The protein adenylyltransferase from Methanomicrobiales poses a problem in mixed chemistry. At this site, a helix presents a tryptophan and two valines right beside a row of acidic side chains. A binder has to cover the greasy part without stranding those charges away from water or a partner.

Target sequence: MSPHAHKECNALSLASFLQILSTALPDLQKRFKVREIGIVGSYARGEETAESDIDILVDFSEPIGWEVVDLKEHLEDLLSHKVDLILKGGITNRPRLFQAMTRDVVYVEA

Starting nanobody sequence: QVQLQESGGGLVQAGGSLRLSCAASGSLSSNNTMGWYRQAPGKEREFVAAITSRLVAAYADSVKGRFTISRDNAKNTVYLQMNSLKPEDTAVYYCAVRDRAGDGVTYWGQGTQVTVSS

The two are predicted to dock like this:
């Protein structure tokens, strides 16, 4: 039996996270006012390492305040992984960052 | 009932640092969120940073990379380390606690003035 530590299936990791998020999407929309949510960064490109956070781009149907931290905590529980939460409204005024983040986004579908 | 006591505000030169503290007294649930809002003259109160009892933190874009929120659960105290301060950070800083699941802040502090001179 190989004791190799961790699964290395990058495409399966992304697919697994998308499936989990897709299943949770109605709850995210209702409890956290999520309009759309997607995976960006290294996980979206299949370039993650063991230390990579999951970069999640999120947009909201109404203004939110600090409850964004509750969403971040919930997503970390749901995915069993550290999450870097990126608010789409917070980067629209930074066009280079906005284009970089949205170029590779994989949006969650219901 | 929960009462919040902020400290650490004051006057500082641009580029300087301050550390705010807020101690909560009274009964808090174990599943609370503590954090900071600020209000500059003529502006609406805005979110700065928040941290859950399990130490998950989030920041407003305007302070990310410059401010660090932390907490000591044994003391029910939240801290805000503010580095690389700019005149735009001048505001009254309010400690805030959400003690139960749901929307919004349950308790507010009285606020502490932070003034950043150029």
């Amino acid at each position: 039996m190989s004791p190799h530590a961790h699964k290395e299936c990058n495409a399966l990791s992304l697919a697994s996270f998308l499936q989990i998020l897709s299943t949770a999407l109605p709850d995210l929309q209702k409890r956290f006012k999520v309009r759309e949510i997607g995976i960006v960064g290294s996980y979206a490109r299949g370039e993650e390492t063991a230390e990579s956070d999951i970069d999640i781009l999120v947009d909201f149907s109404e203004p939110i305040g600090w409850e964004v931290v509750d969403l971040k905590e919930h997503l970390e529980d749901l995915l069993s992984h550290k999450v870097d939460l990126i608010l789409k409204g917070g980067i629209t005024n930074r066009p280079r960052l906005f284009q970089a983040m949205t170029r590779d986004v994989v949006y969650v579908e219901a | 009932q929960v009462q919040l006591q902020e400290s650490g505000g004051g006057l500082v030169q641009a580029g300087g640092s301050l550390r705010l503290s807020c101690a909560a007294s009274g009964s808090l649930s174990s599943n609370n969120t503590m954090g900071w809002y600020r209000q500059a003259p003529g502006k609406e109160r805005e979110f700065v940073a928040a941290i859950t009892s399990r130490l998950v933190a989030a920041y407003a874009d305007s302070v990310k990379g410059r401010f660090t929120i932390s907490r000591d659960n044994a003391k029910n105290t939240v801290y805000l380390q503010m580095n690389s301060l700019k005149p735009e950070d001048t505001a009254v800083y309010y400690c805030a606690v959400r003690d139960r699941a749901g929307d919004g802040v349950t308790y507010w502090g009285q606020g502490t003035q932070v003034t950043v001179s150029s």

Nothing here was measured: all structures and effects on binding are computed predictions. Residues are numbered sequentially along each chain, not by an antibody scheme.

At the start, the nanobody's Thr33, Tyr37, Phe47, Ala50, Ala96, Arg98 and Val105 surrounded the target's Trp66, while its Thr33, Thr52, Arg54 and Arg98 engaged the acids Asp70, Glu73 and Asp77. Each mutant was made from the best design so far, called the parent, and replaced it only if predicted to be better. All changes were in the binder.

## Mutant 1

Modelled together, Thr52His, Ala96Met, Val97Trp and Val105Met lowered predicted affinity sharply. In the parent, CDR2's Thr52 had hydrogen-bonded to the target's Glu73, and CDR3's Ala96 and Val105 had rested on Trp66. The mutant could not be placed reliably. Every replacement was larger, so crowding was a plausible cause.

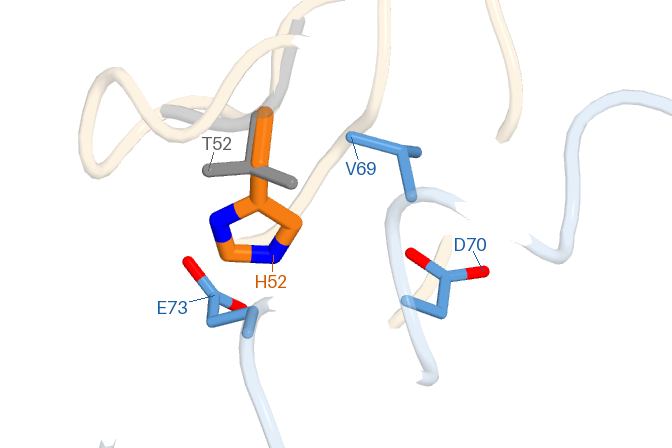
Thr52His overlaid on the parent's pose near target Val69, Asp70 and Glu73, with the old side chain gray, the new one orange and target residues blue. Here and below, any dashes link polar atoms that lie close in one sampled model; the text goes by what most predictions agree on, which may be fewer bonds.

## Mutant 2

With Thr52Ser and Val105Glu in place, the binder roughly matched the parent in predicted binding and was not kept. Serine preserved the hydrogen bond to the target's Glu73 but, lacking threonine's methyl group, lost the packing against Val69. Glu105 left Trp66, and Thr33 lost its bond to Asp70. These contacts seemed dispensable here.

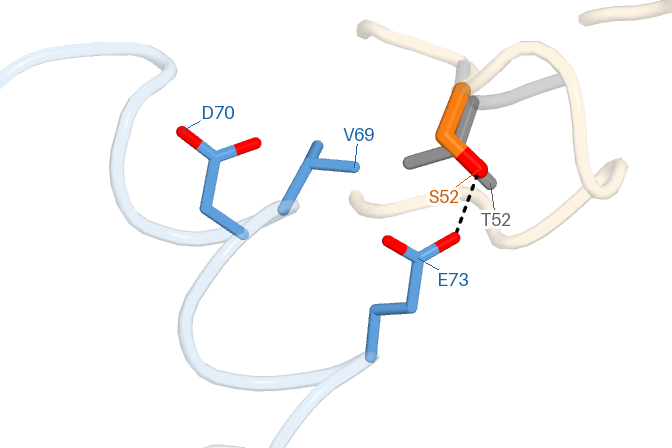
Thr52Ser beside target Val69, Asp70 and Glu73.

## Mutant 3

For the Gly35Asp and Arg54Lys mutant, predicted binding deteriorated greatly, and no dependable pose emerged. CDR2's Arg54 had formed salt bridges with the target's Glu73 and Asp77, which lysine's smaller charged group might span less well. Alternatively, a charge at CDR1's position 35, on the edge of Trp66, may have been costly to bury.

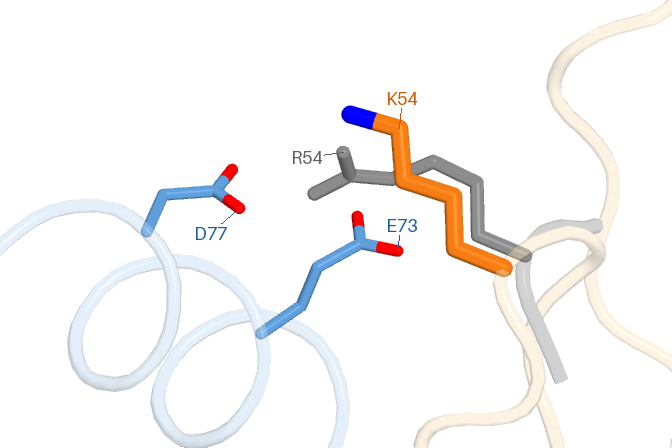
Arg54Lys with target Glu73 and Asp77.

## Mutant 4

Thr33Ala and Arg100Tyr came next, and predicted binding improved, making this the new parent. Ala33 stayed against the target's Trp66 but gave up the hydrogen bond to Asp70. In CDR3, Tyr100 packed on and hydrogen-bonded to that acid, whereas Arg100 had made no lasting contact. The binder's Thr106 also gained a hydrogen bond to Trp66 and Ala58 reached Val68, while Phe47 slipped off both target residues.

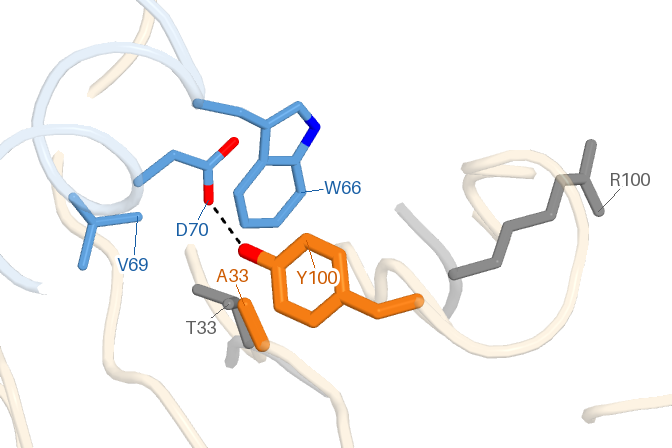
Thr33Ala and Arg100Tyr near target Trp66, Val69 and Asp70.

## Mutant 5

Checked computationally, Ile51Val with Arg54Asn looked like a major downgrade, with no trustworthy complex. Ile51 had only grazed the target's Val69. Short, neutral asparagine could not reproduce arginine's salt bridges to Glu73 and Asp77, making it the likelier culprit, though it was not tested alone.

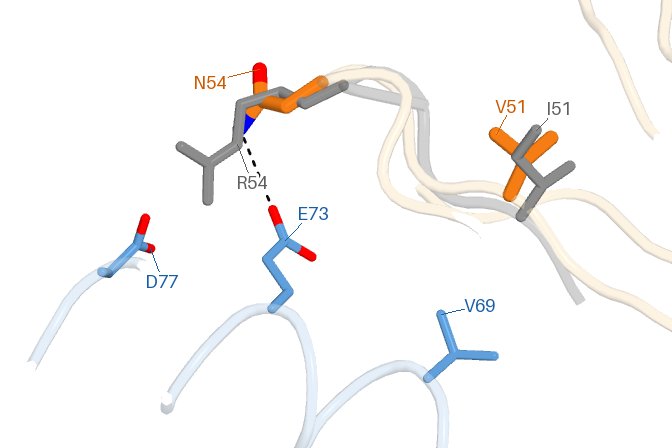
Arg54Asn and Ile51Val with target Val69, Glu73 and Asp77.

## Mutant 6

In silico, Ala33Asp, Thr52Gly, Arg98His and Tyr100Arg weakened binding severely. Asp33 brought negative charge close to the target's Asp70 and Glu73, Gly52 gave up threonine's hydrogen bond and most of its packing, and His98 kept Trp66 but lost the salt bridge to Asp70. Arg100 now paired with both acids, apparently too little to offset the repulsion and lost contacts.

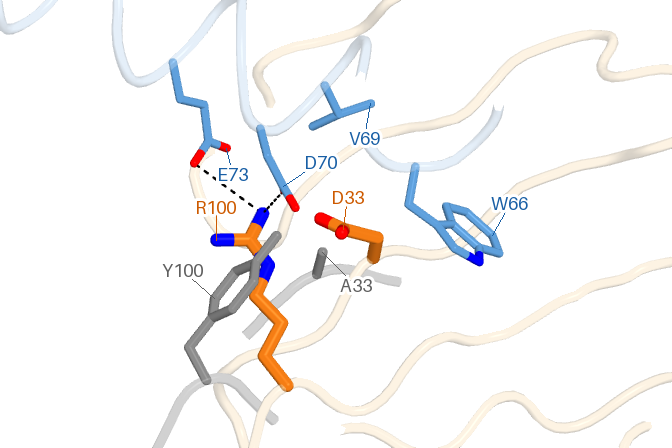
Ala33Asp and Tyr100Arg among target Trp66, Val69, Asp70 and Glu73.

## Mutant 7

Carrying Ala33Pro, Val56Phe, Ala58Ile and Tyr59Phe, the binder was predicted to fall far short of the parent. Its position became uncertain. Val56 had lain against the target's Lys72 and Glu73, and Ala58 against Val68 and Val69. Larger side chains may have held CDR2 off the helix, or proline may have distorted CDR1.

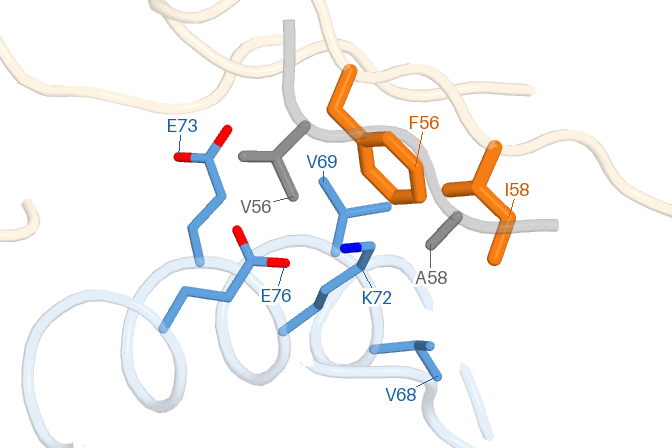
Val56Phe and Ala58Ile facing target Val68, Val69, Lys72, Glu73 and Glu76.

## Mutant 8

For Thr52Pro with Arg98Val, computed binding dropped steeply and no convincing pose remained. Thr52 had bonded to the target's Glu73 and Arg98 to Asp70. Neither new side chain could donate a hydrogen bond, and proline may also have strained CDR2.

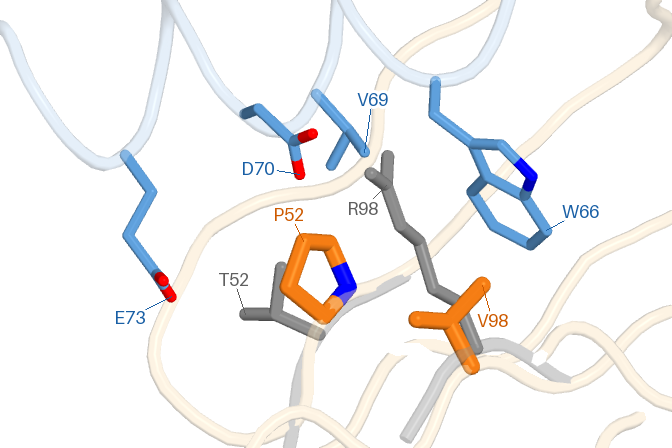
Thr52Pro and Arg98Val overlaid on the parent's pose by target Trp66, Val69, Asp70 and Glu73.

## Mutant 9

When Ala57Thr and Val97Met were introduced, predicted binding worsened. Position 57 still hydrogen-bonded through its backbone to the target's Lys72, and position 97 still only brushed Trp66. Elsewhere, Phe47 regained Trp66, but Ala58 lost Val68 and Thr106 lost its bond to Trp66, suggesting an indirect shift in fit.

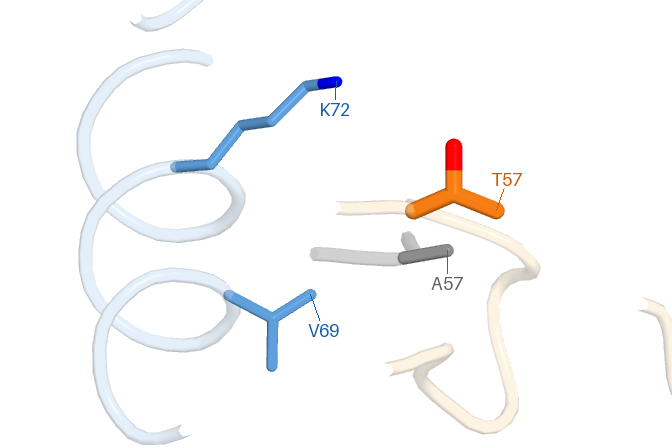
Ala57Thr near target Val69 and Lys72.

## Mutant 10

Ala96Met with Arg98Met looked like a large step down in predicted affinity, and the binder found no reliable placement. Both original residues had touched the target's Trp66. Methionine often suits aromatic rings, but it may have been too bulky at 96, and at 98 it could not pair with Asp70.

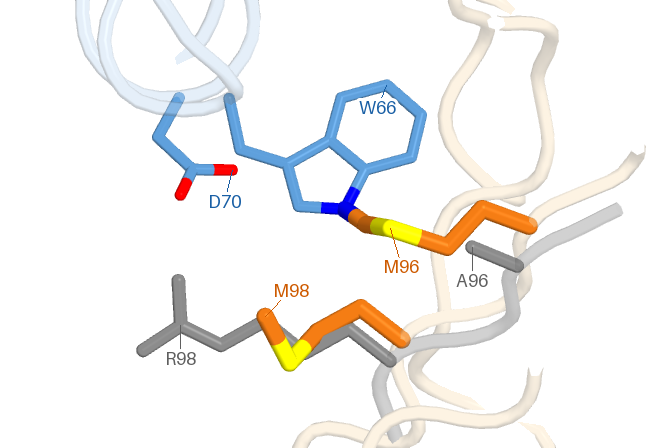
Arg98Met and Ala96Met beside target Trp66 and Asp70.

## Mutant 11

The combination of Leu28Ile, Thr52Lys, Arg98His and Thr106Asp raised predicted affinity and became the parent. Lys52 retained threonine's packing on the target's Val69 and Glu73 while forming salt bridges to Asp70 and Glu73. This plausibly compensated for His98, which lay on Trp66 without arginine's bridge to Asp70. Asp106 kept the hydrogen bond to Trp66 but not the packing, and position 28 stayed out of contact.

The framework also gained contacts: Phe47 with the target's Val68, Asp61 with the Leu87 backbone, and Lys64 with Asp84 through a salt bridge. No single change could be given the credit.

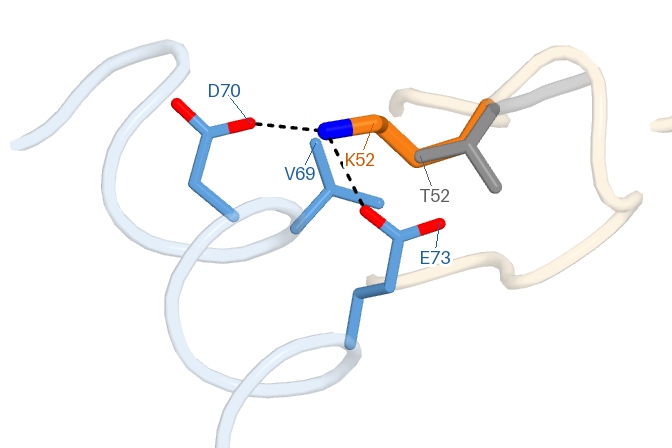
Thr52Lys with target Val69, Asp70 and Glu73.

## Mutant 12

With only Ala57Tyr added, the binder was predicted to underperform the parent badly, and its pose was unresolved. Ala57 had bonded to the target's Lys72 through its backbone. A large ring probably disturbed that close approach or the shape of CDR2.

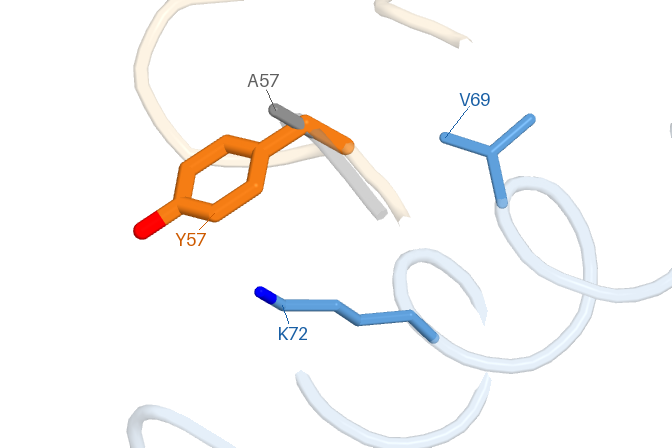
Ala57Tyr overlaid on the parent's pose near target Val69 and Lys72.

## Mutant 13

For the Lys52Ser and Asp106Thr mutant, predicted binding declined. Serine offered a hydrogen bond to the target's Glu73 in place of lysine's salt bridges and packing. Thr106 regained packing on Trp66, while Tyr37 lost touch with Gly65. Removing lysine's positive charge was the likeliest explanation.

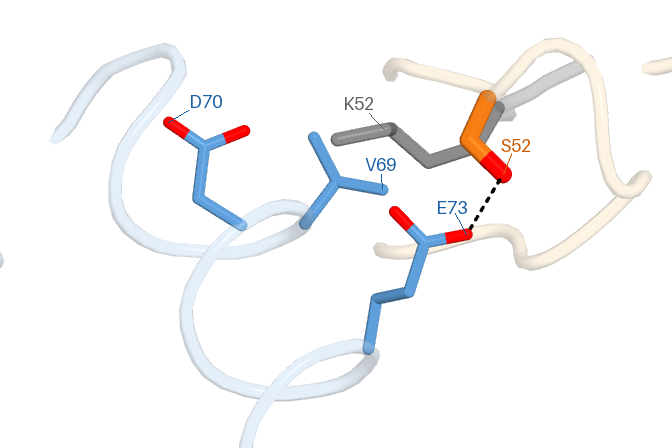
Lys52Ser facing target Val69, Asp70 and Glu73.

## Mutant 14

Val56Leu, Ala57Leu, Tyr59Ser and Val97Glu were tried together, and modelled binding worsened drastically. No credible complex formed. The leucines added bulk where CDR2 had met the target's Lys72 and Glu73. Tyr59 and Val97 had been marginal to the interface, but their replacement could have unsettled the nanobody's fold.

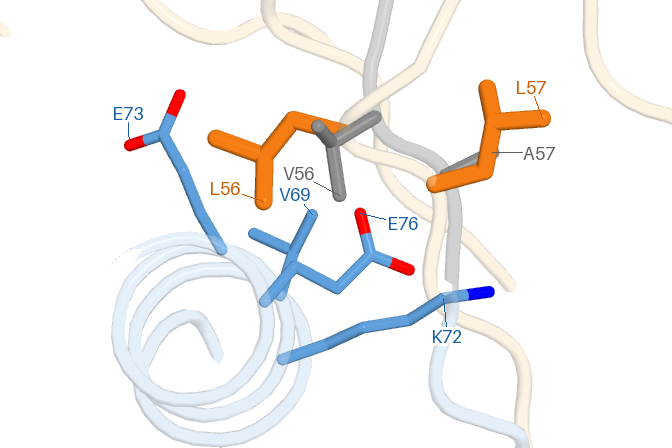
Val56Leu and Ala57Leu overlaid on the parent's pose by target Val69, Lys72, Glu73 and Glu76.

## Mutant 15

By computation, Lys52Ile with Tyr100Lys looked like a severe downgrade and left the pose in doubt. Isoleucine removed the salt bridges to the target's Asp70 and Glu73, and Tyr100's ring and hydroxyl no longer met Asp70. A positive charge at 100 apparently could not stand in for these.

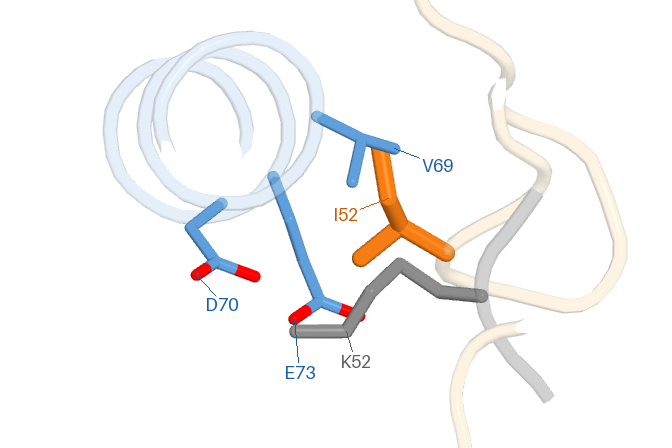
Lys52Ile overlaid on the parent's pose with target Val69, Asp70 and Glu73.

## Mutant 16

On its own, Val105Glu raised predicted affinity, and it was kept. Neither residue touched the target steadily in this parent, so contacts did not explain the gain.

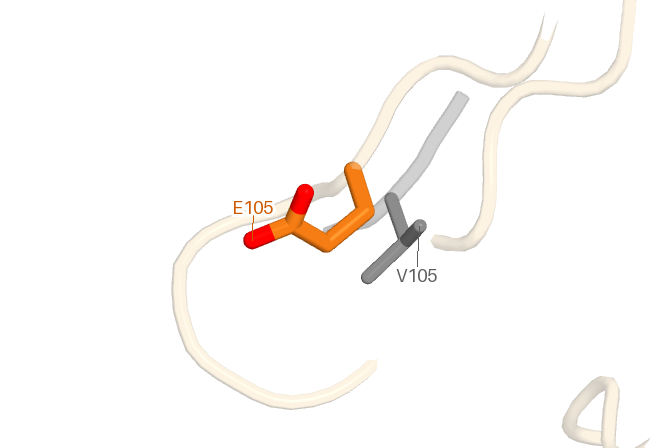
Val105Glu, with no target residue near enough to draw.

## What the predictions favored

Mutant 16 was the best overall, predicted to bind far better than the start and with a confidently modelled interface. It carried Leu28Ile, Thr33Ala, Thr52Lys, Arg98His, Arg100Tyr, Val105Glu and Thr106Asp.

Final sequence: QVQLQESGGGLVQAGGSLRLSCAASGSISSNNAMGWYRQAPGKEREFVAAIKSRLVAAYADSVKGRFTISRDNAKNTVYLQMNSLKPEDTAVYYCAVHDYAGDGEDYWGQGTQVTVSS

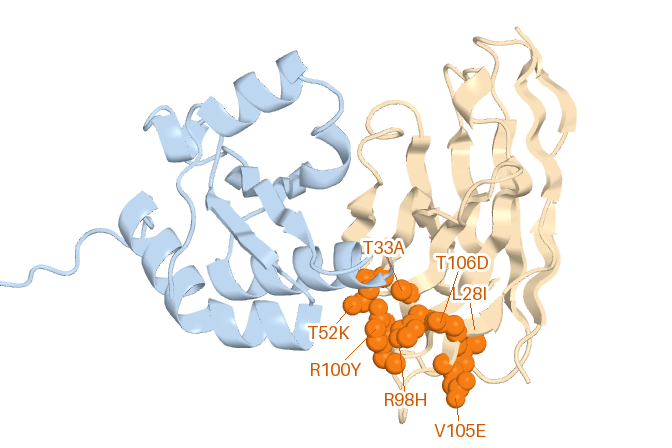
The final complex, with the target pale blue, the binder pale orange and side chains that differ from the start as orange spheres.

The predictions favored enclosing the target's Trp66 with small residues at binder positions 33, 50 and 96, rings at Tyr37 and His98, and a hydrogen-bond acceptor at 106. The target's acids were best met by Lys52 (Asp70 and Glu73), Arg54 (Glu73 and Asp77) and Tyr100 (Asp70). Compact Val56, Ala57 and Ala58 lay close along the helix, while framework Phe47, Asp61 and Lys64 extended the interface to the neighboring loop and strand.

The predictions argued against bulk at 57 and, less directly because changes came in groups, against enlarging 56, 58 or 96, replacing Arg54, putting a nonpolar residue at 52, or placing an acid at 33 beside the target's own.